Student: How does an antibody grip a helical face made largely of small alanines, leucines and a few aromatic rings, with charges around its rim? The target is an HxsD-like protein from an unclassified Butyrivibrio, and the binder is an antibody Fv, numbered sequentially along each chain.

Target: MNNSVALTKKFYDKSSILAAIAAYKGFANIKMDENHEYYICTVVSSKPDPQLVLKEFSNYVLGLMNL

Starting design: VH: QVQLVQSGAEVKKPGASVKVSCKASGYNVTYGYTHWVRQAPGQRLEWMGDIFFRFNYAGYNQKFKGRVTITRDTSASTAYMELSSLRSEDTAVYYCAREFKFKVDSWGQGTLVTVSS VL: DIVMTQSPLSLPVTPGEPASISCRSRQSLDDEIGLLGFAWYLQKPGQSPQLLIYKVSDRASGVPDRFSGSGSGTDFTLKISRVEAEDVGVYYCFQLSDAPSTFGGGTKLEIK

Tutor: It has to cover nonpolar surface without stranding polar groups away from water. All the structures and effects we discuss are model predictions, untested by experiment.

Student: Light-chain Ile33 rests against the target's Leu18. Does Ile33Phe leave binding intact?

Tutor: Yes, predicted binding is essentially untouched. The ring lies against the target's Ala22 instead, and heavy-chain Lys101 loses a hydrogen bond to the target's Leu64 backbone. One nonpolar contact seems to replace another, and the parent sequence stays.

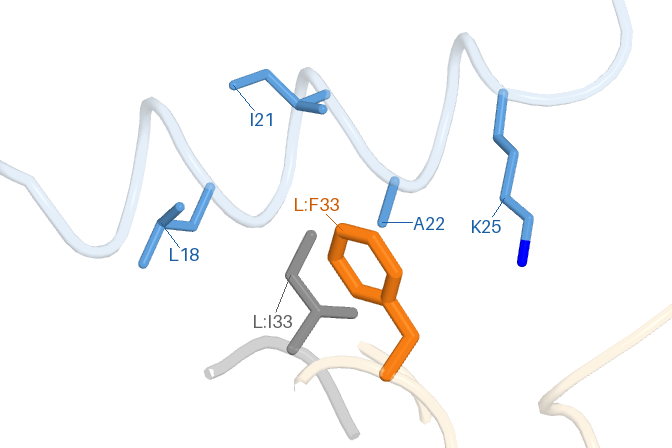
Light-chain Ile33Phe near the target's Leu18 and Ala22, with the old side chain gray, the new one orange and target residues blue. In every panel, a dashed line is a polar contact in that particular model; the text goes by what most predictions agree on, which may be fewer bonds.

Student: Heavy-chain Tyr31 lies across the target's Tyr60, Gly63 and Leu67. How does predicted affinity change with Tyr31Glu?

Tutor: It falls steeply, and the variant has no reliable pose to inspect. Glycine has no side chain, so it leaves room for a ring to lie against the helix. Glutamate probably covers that patch poorly and brings a charge that is costly to bury.

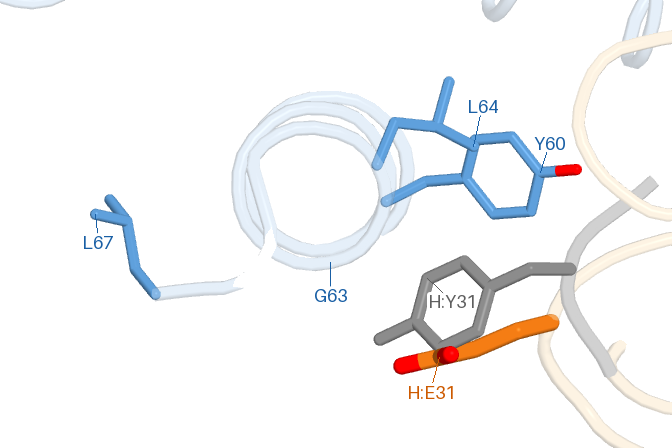
Heavy-chain Tyr31Glu beside the target's Tyr60, Gly63, Leu64 and Leu67.

Student: Does Tyr31Arg, at the same heavy-chain position, favour or disfavour binding?

Tutor: It disfavours binding in the model. Arginine touches the target's Gly63 and hydrogen-bonds to its backbone, but gives up Tyr60 and Leu67. That bond apparently cannot repay the lost ring contacts, so tyrosine stays.

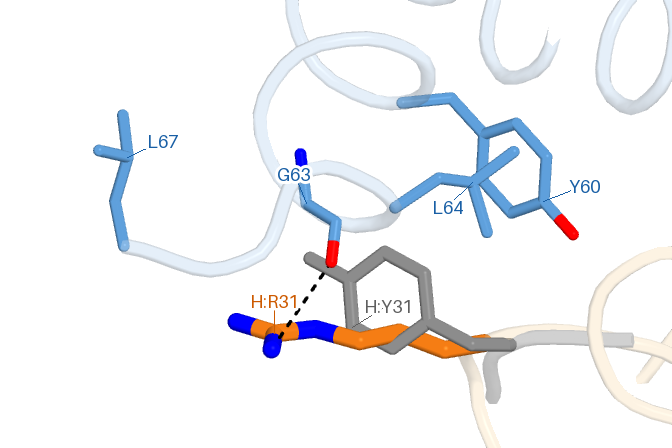
Heavy-chain Tyr31Arg with the target's Tyr60, Gly63, Leu64 and Leu67.

Student: Heavy-chain Phe55 contacts the target's Tyr24, Phe27 and Glu56. Is the Phe55Ile variant likely to gain or lose affinity?

Tutor: It is predicted to gain, and it becomes the parent sequence. Isoleucine keeps Phe27 and Glu56 and trades Tyr24 for the target's Leu52. Its neighbours adjust too, with heavy-chain Tyr57 leaving the target's Gly26 for Lys47 and Pro48. A compact, branched side chain may fit here more easily than a ring.

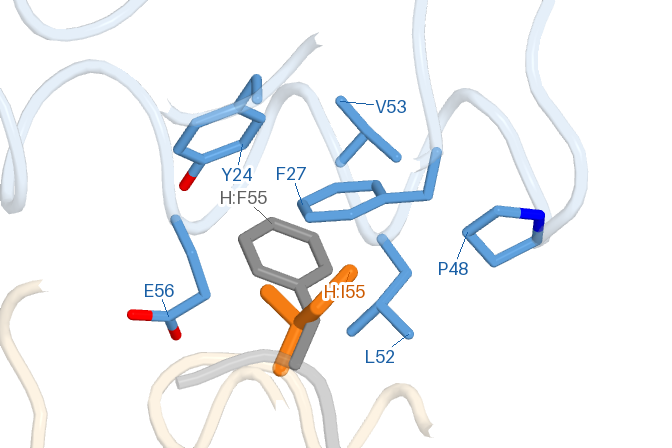
Heavy-chain Phe55Ile among the target's Tyr24, Phe27, Leu52 and Glu56, with the old binder laid onto the new pose.

Student: Heavy-chain Phe52 sits among the target's Tyr24, Phe27 and Tyr60. How does Phe52Lys change binding?

Tutor: It is expected to erode binding severely, and no dependable pose emerges. The likely trouble is that a flexible, charged chain cannot fill an aromatic cluster as a ring does.

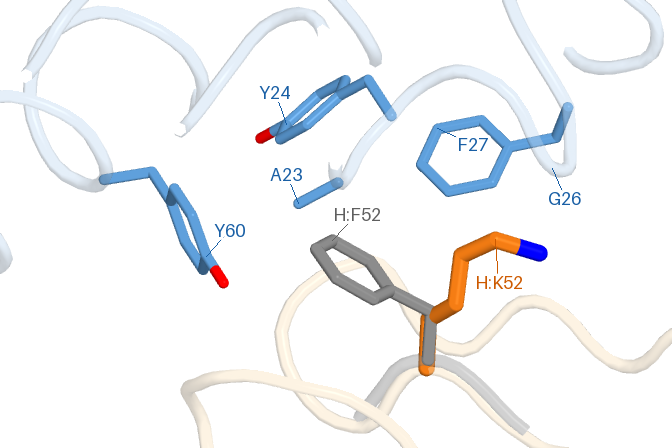
Heavy-chain Phe52Lys near the target's Tyr24, Phe27 and Tyr60, with the variant laid onto the earlier design's pose.

Student: Heavy-chain Tyr33 touches the target's Ala23 and hydrogen-bonds to the backbone of Ala23 and Gly26. Light-chain Ile33 now meets the target's Ala22 and Lys25. Is binding preserved, improved or reduced with heavy-chain Tyr33Gln and light-chain Ile33Ser together?

Tutor: Greatly reduced, by prediction, and the model cannot place this variant with confidence. Both swaps put polar groups beside the target's alanines, which may be costly, but we cannot assign the loss to either alone. Neither is kept.

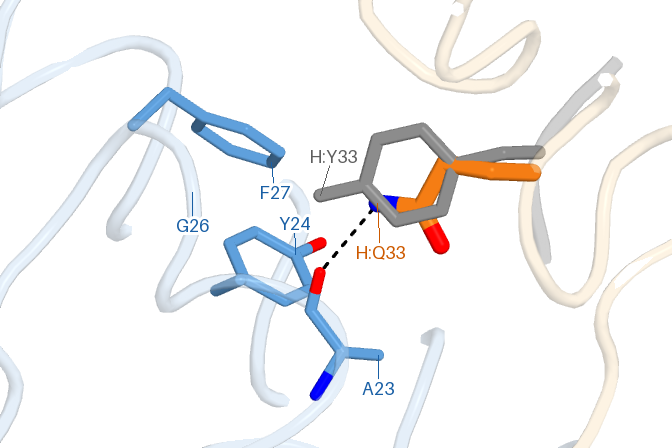
Heavy-chain Tyr33Gln near the target's Ala23, Tyr24, Gly26 and Phe27.

Student: Starting from those same tyrosine contacts, does heavy-chain Tyr33Thr alone leave binding intact?

Tutor: Yes, modelled binding is about the same. Threonine only grazes the target's Ala23, but heavy-chain Phe52 regains contact with that alanine and heavy-chain Tyr57 bonds to the Gly26 backbone, while some other contacts lapse. The tyrosine's hydrogen bonds look dispensable, perhaps because neighbours compensate. The parent sequence is unchanged.

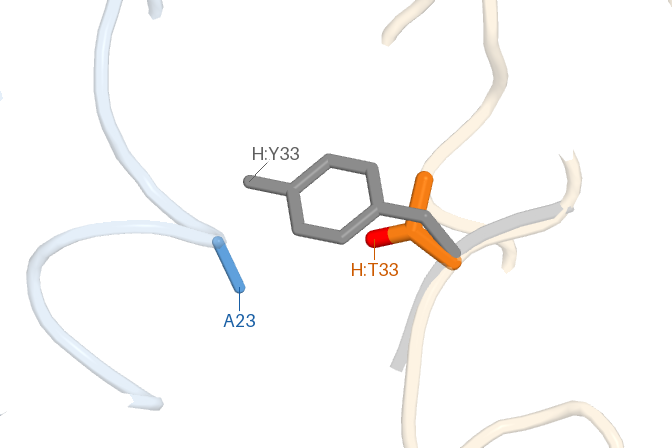
Heavy-chain Tyr33Thr beside the target's Ala23, with the old binder laid onto the new pose.

Student: Heavy-chain Arg54 lies against the target's Glu56 and Tyr60. What happens to predicted affinity with Arg54Gln?

Tutor: It falls. Glutamine still touches Tyr60 and even hydrogen-bonds to Glu56. Arginine's positive charge probably suits a spot next to an acid and an aromatic ring better than a neutral amide does, so we keep it.

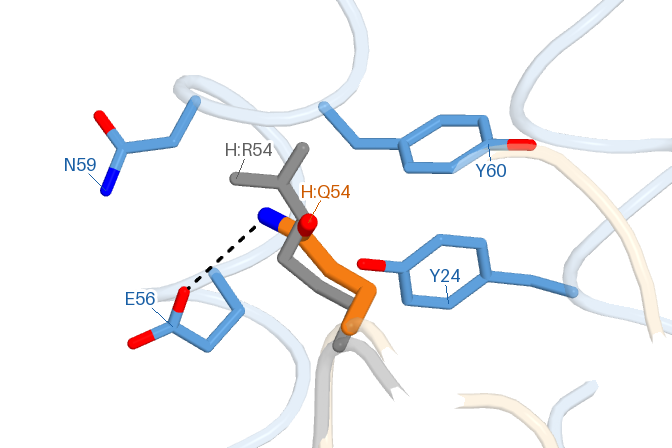
Heavy-chain Arg54Gln with the target's Tyr24, Glu56, Asn59 and Tyr60.

Student: In this parent sequence, heavy-chain Tyr31 covers the target's Tyr60, Gly63 and Leu64. Does Tyr31Arg favour or disfavour binding in this background?

Tutor: It strongly disfavours predicted binding, this time without a trustworthy pose. The direction matches the earlier arginine variant, which suggests that this patch still prefers a ring to a charge.

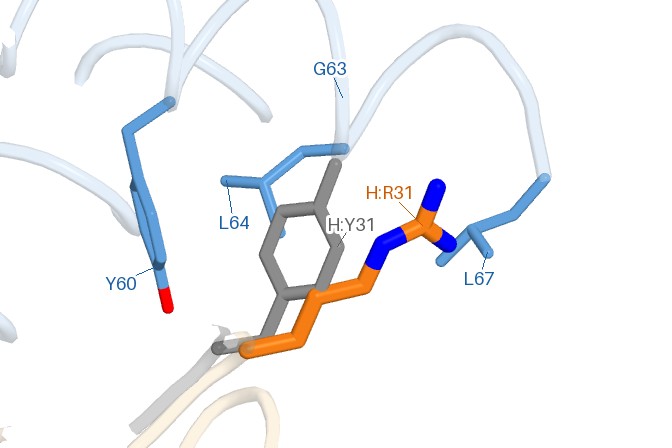
Heavy-chain Tyr31Arg alongside the target's Tyr60, Gly63, Leu64 and Leu67.

Student: Heavy-chain Tyr57 touches the target's Phe27, Lys47 and Pro48. Should Tyr57Arg gain or lose affinity?

Tutor: The prediction is a gain, so this is the new parent sequence. Arginine settles against the target's Gly26 and the pose shifts. Heavy-chain Phe52 picks up the target's Ala23 and releases Phe27, heavy-chain Arg54 and Ile55 leave Glu56, and heavy-chain Lys101 hydrogen-bonds to the target's Ser16. The benefit may come from this reseating more than from the arginine's own contact.

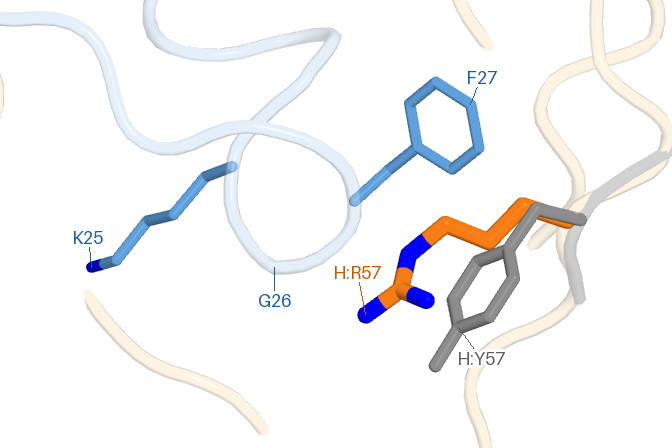
Heavy-chain Tyr57Arg near the target's Lys25, Gly26 and Phe27, with the old binder laid onto the new pose.

Student: Heavy-chain Thr30 just brushes the target's Tyr60, and heavy-chain Tyr33 touches Ala23 and bonds to its backbone. What do Thr30Lys and Tyr33Met together do to binding?

Tutor: They boost predicted binding, and both are carried forward. The lysine hardly reaches Tyr60 either, while methionine keeps the Ala23 contact without the hydrogen bond. Heavy-chain Arg57 now bonds to that backbone instead, and heavy-chain Lys101 and light-chain Glu32 gain contact with the target's Ser15 and Lys14, respectively. Methionine may cover the alanine while leaving its backbone free for arginine, but neither swap can be credited separately.

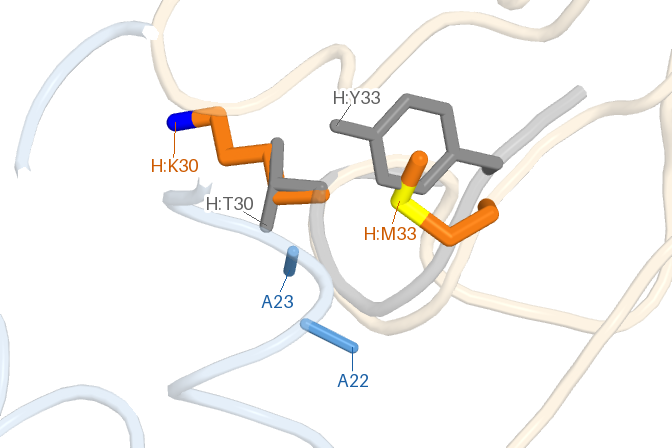
Heavy-chain Tyr33Met and Thr30Lys, shown with the target's Ala22 and Ala23.

Student: Heavy-chain Phe102 covers the target's Leu18, Ala19 and Ala22. Is binding preserved, improved or reduced after Phe102Asn?

Tutor: The model has it sharply reduced. Asparagine retains only Ala19. Next door, heavy-chain Lys101 loses its salt bridge to the target's Asp13 and its hold on Ser15 and Ser16, though it gains a bond to the Leu64 backbone. The ring probably both fills the shallow surface over the alanines and steadies its own loop.

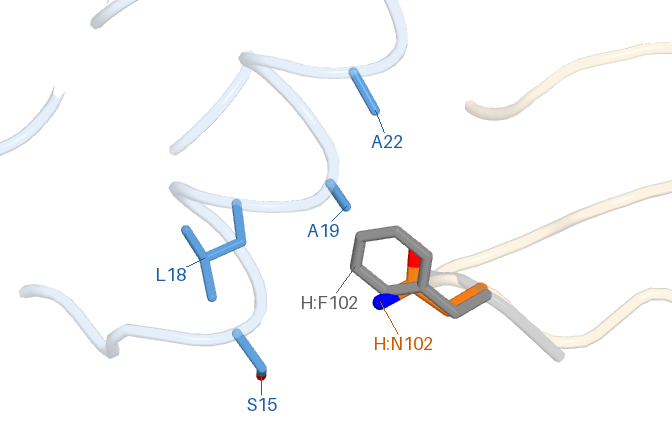
Heavy-chain Phe102Asn against the target's Ser15, Leu18, Ala19 and Ala22.

Student: Heavy-chain Phe52 now contacts the target's Ala23, Tyr24 and Tyr60. Does Phe52Pro leave binding intact?

Tutor: No, it badly impairs predicted binding. Proline reaches only Ala23. Heavy-chain Ile55 picks up Ala23 and Tyr60, but heavy-chain Gly32 loses its backbone hydrogen bond to Tyr60, and heavy-chain Tyr31 loses the target's Leu64. Taken with the lysine variant, this suggests that the position needs a large aromatic side chain, and that being nonpolar is not enough.

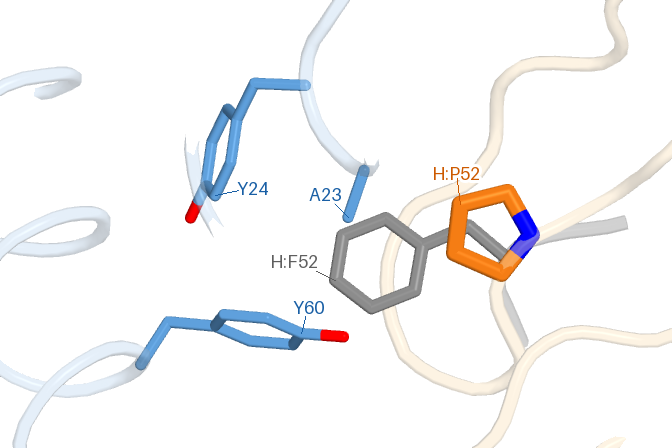
Heavy-chain Phe52Pro with the target's Ala23, Tyr24 and Tyr60.

Student: Light-chain Leu36 touches the target's Leu18. How does predicted affinity respond to Leu36Val?

Tutor: It holds steady. The shorter valine makes no lasting contact, and light-chain Glu32 comes near a like charge, the target's Glu34. The leucine's contact is probably peripheral, since other binder residues also cover Leu18. The parent sequence stays.

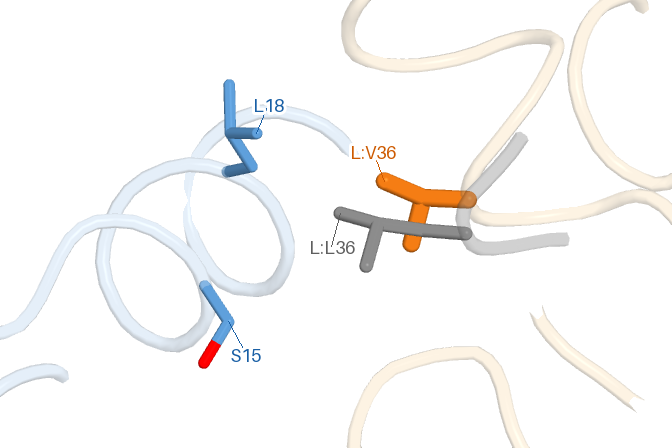
Light-chain Leu36Val near the target's Ser15 and Leu18.

Student: Heavy-chain Tyr31 now spans the target's Tyr60, Gly63, Leu64 and Leu67. Does Tyr31Asn favour or disfavour binding?

Tutor: It disfavours computed binding and is not kept. Asparagine only skims Tyr60 and Leu64. Because it is neutral, charge alone cannot explain the losses at this position. What glutamate, arginine and asparagine all lack is a broad aromatic face.

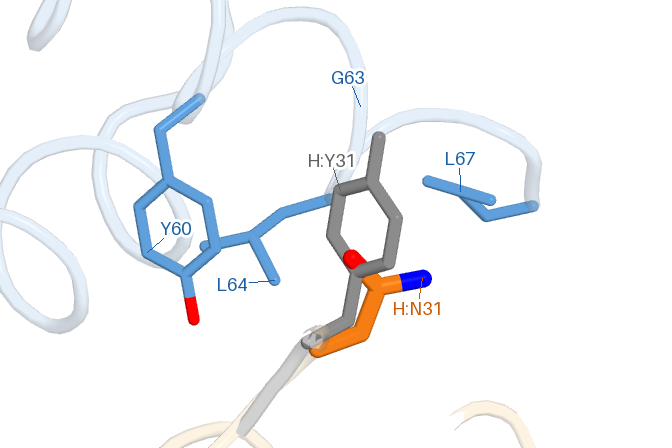
Heavy-chain Tyr31Asn beside the target's Tyr60, Gly63, Leu64 and Leu67.

Student: Light-chain Ile33 is back against the target's Leu18. Is Ile33Gln likely to gain or lose affinity?

Tutor: Neither, as predicted affinity holds. Glutamine keeps the Leu18 contact and bonds to its backbone, while light-chain Glu32 again approaches the target's Glu34. With phenylalanine also tolerated, this looks like a permissive edge position. Isoleucine stays.

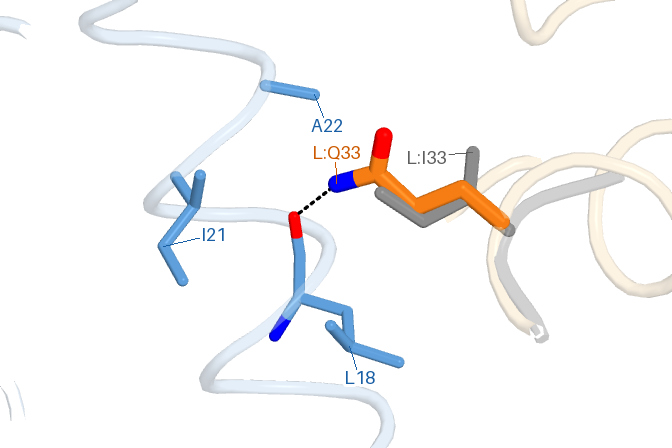
Light-chain Ile33Gln with the target's Leu18, Ile21 and Ala22.

Student: Which design comes out best overall?

Tutor: The one with heavy-chain Thr30Lys, Tyr33Met, Phe55Ile and Tyr57Arg and the original light chain. It is predicted to bind far better than the start, and its interface is modelled with confidence.

Final design: VH: QVQLVQSGAEVKKPGASVKVSCKASGYNVKYGMTHWVRQAPGQRLEWMGDIFFRINRAGYNQKFKGRVTITRDTSASTAYMELSSLRSEDTAVYYCAREFKFKVDSWGQGTLVTVSS VL: DIVMTQSPLSLPVTPGEPASISCRSRQSLDDEIGLLGFAWYLQKPGQSPQLLIYKVSDRASGVPDRFSGSGSGTDFTLKISRVEAEDVGVYYCFQLSDAPSTFGGGTKLEIK

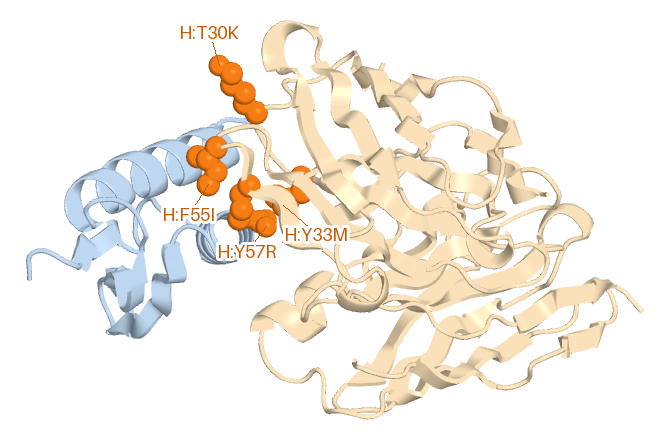
The whole final complex, with the target pale blue, the binder pale orange and the side chains that differ from the start as orange spheres.

Student: So what does this target want from a binder?

Tutor: The predictions favour aromatic rings at the core: heavy-chain Tyr31 over the target's Tyr60, Gly63, Leu64 and Leu67, heavy-chain Phe52 against Ala23, Tyr24 and Tyr60, and heavy-chain Phe102 over Leu18, Ala19 and Ala22. Charged, small polar or proline replacements fare poorly where they are tried at these positions, even when a new hydrogen bond forms.

Around that core, they favour a branched aliphatic side chain at heavy-chain 55, beside the target's Tyr24 and Phe27, and arginine at heavy-chain 54, against Tyr60, and at 57, near the backbone of Ala23 and Lys25. Methionine at heavy-chain 33 is favoured together with lysine at 30. Heavy-chain Phe100 covers the target's Leu64 and Leu67, and heavy-chain Lys101 and light-chain Glu32 pair with its Asp13 and Lys14, though no variant tests these residues directly. Light-chain 33 and 36 appear forgiving of single swaps. The thing to avoid is trading the central rings' broad contact for an isolated polar interaction.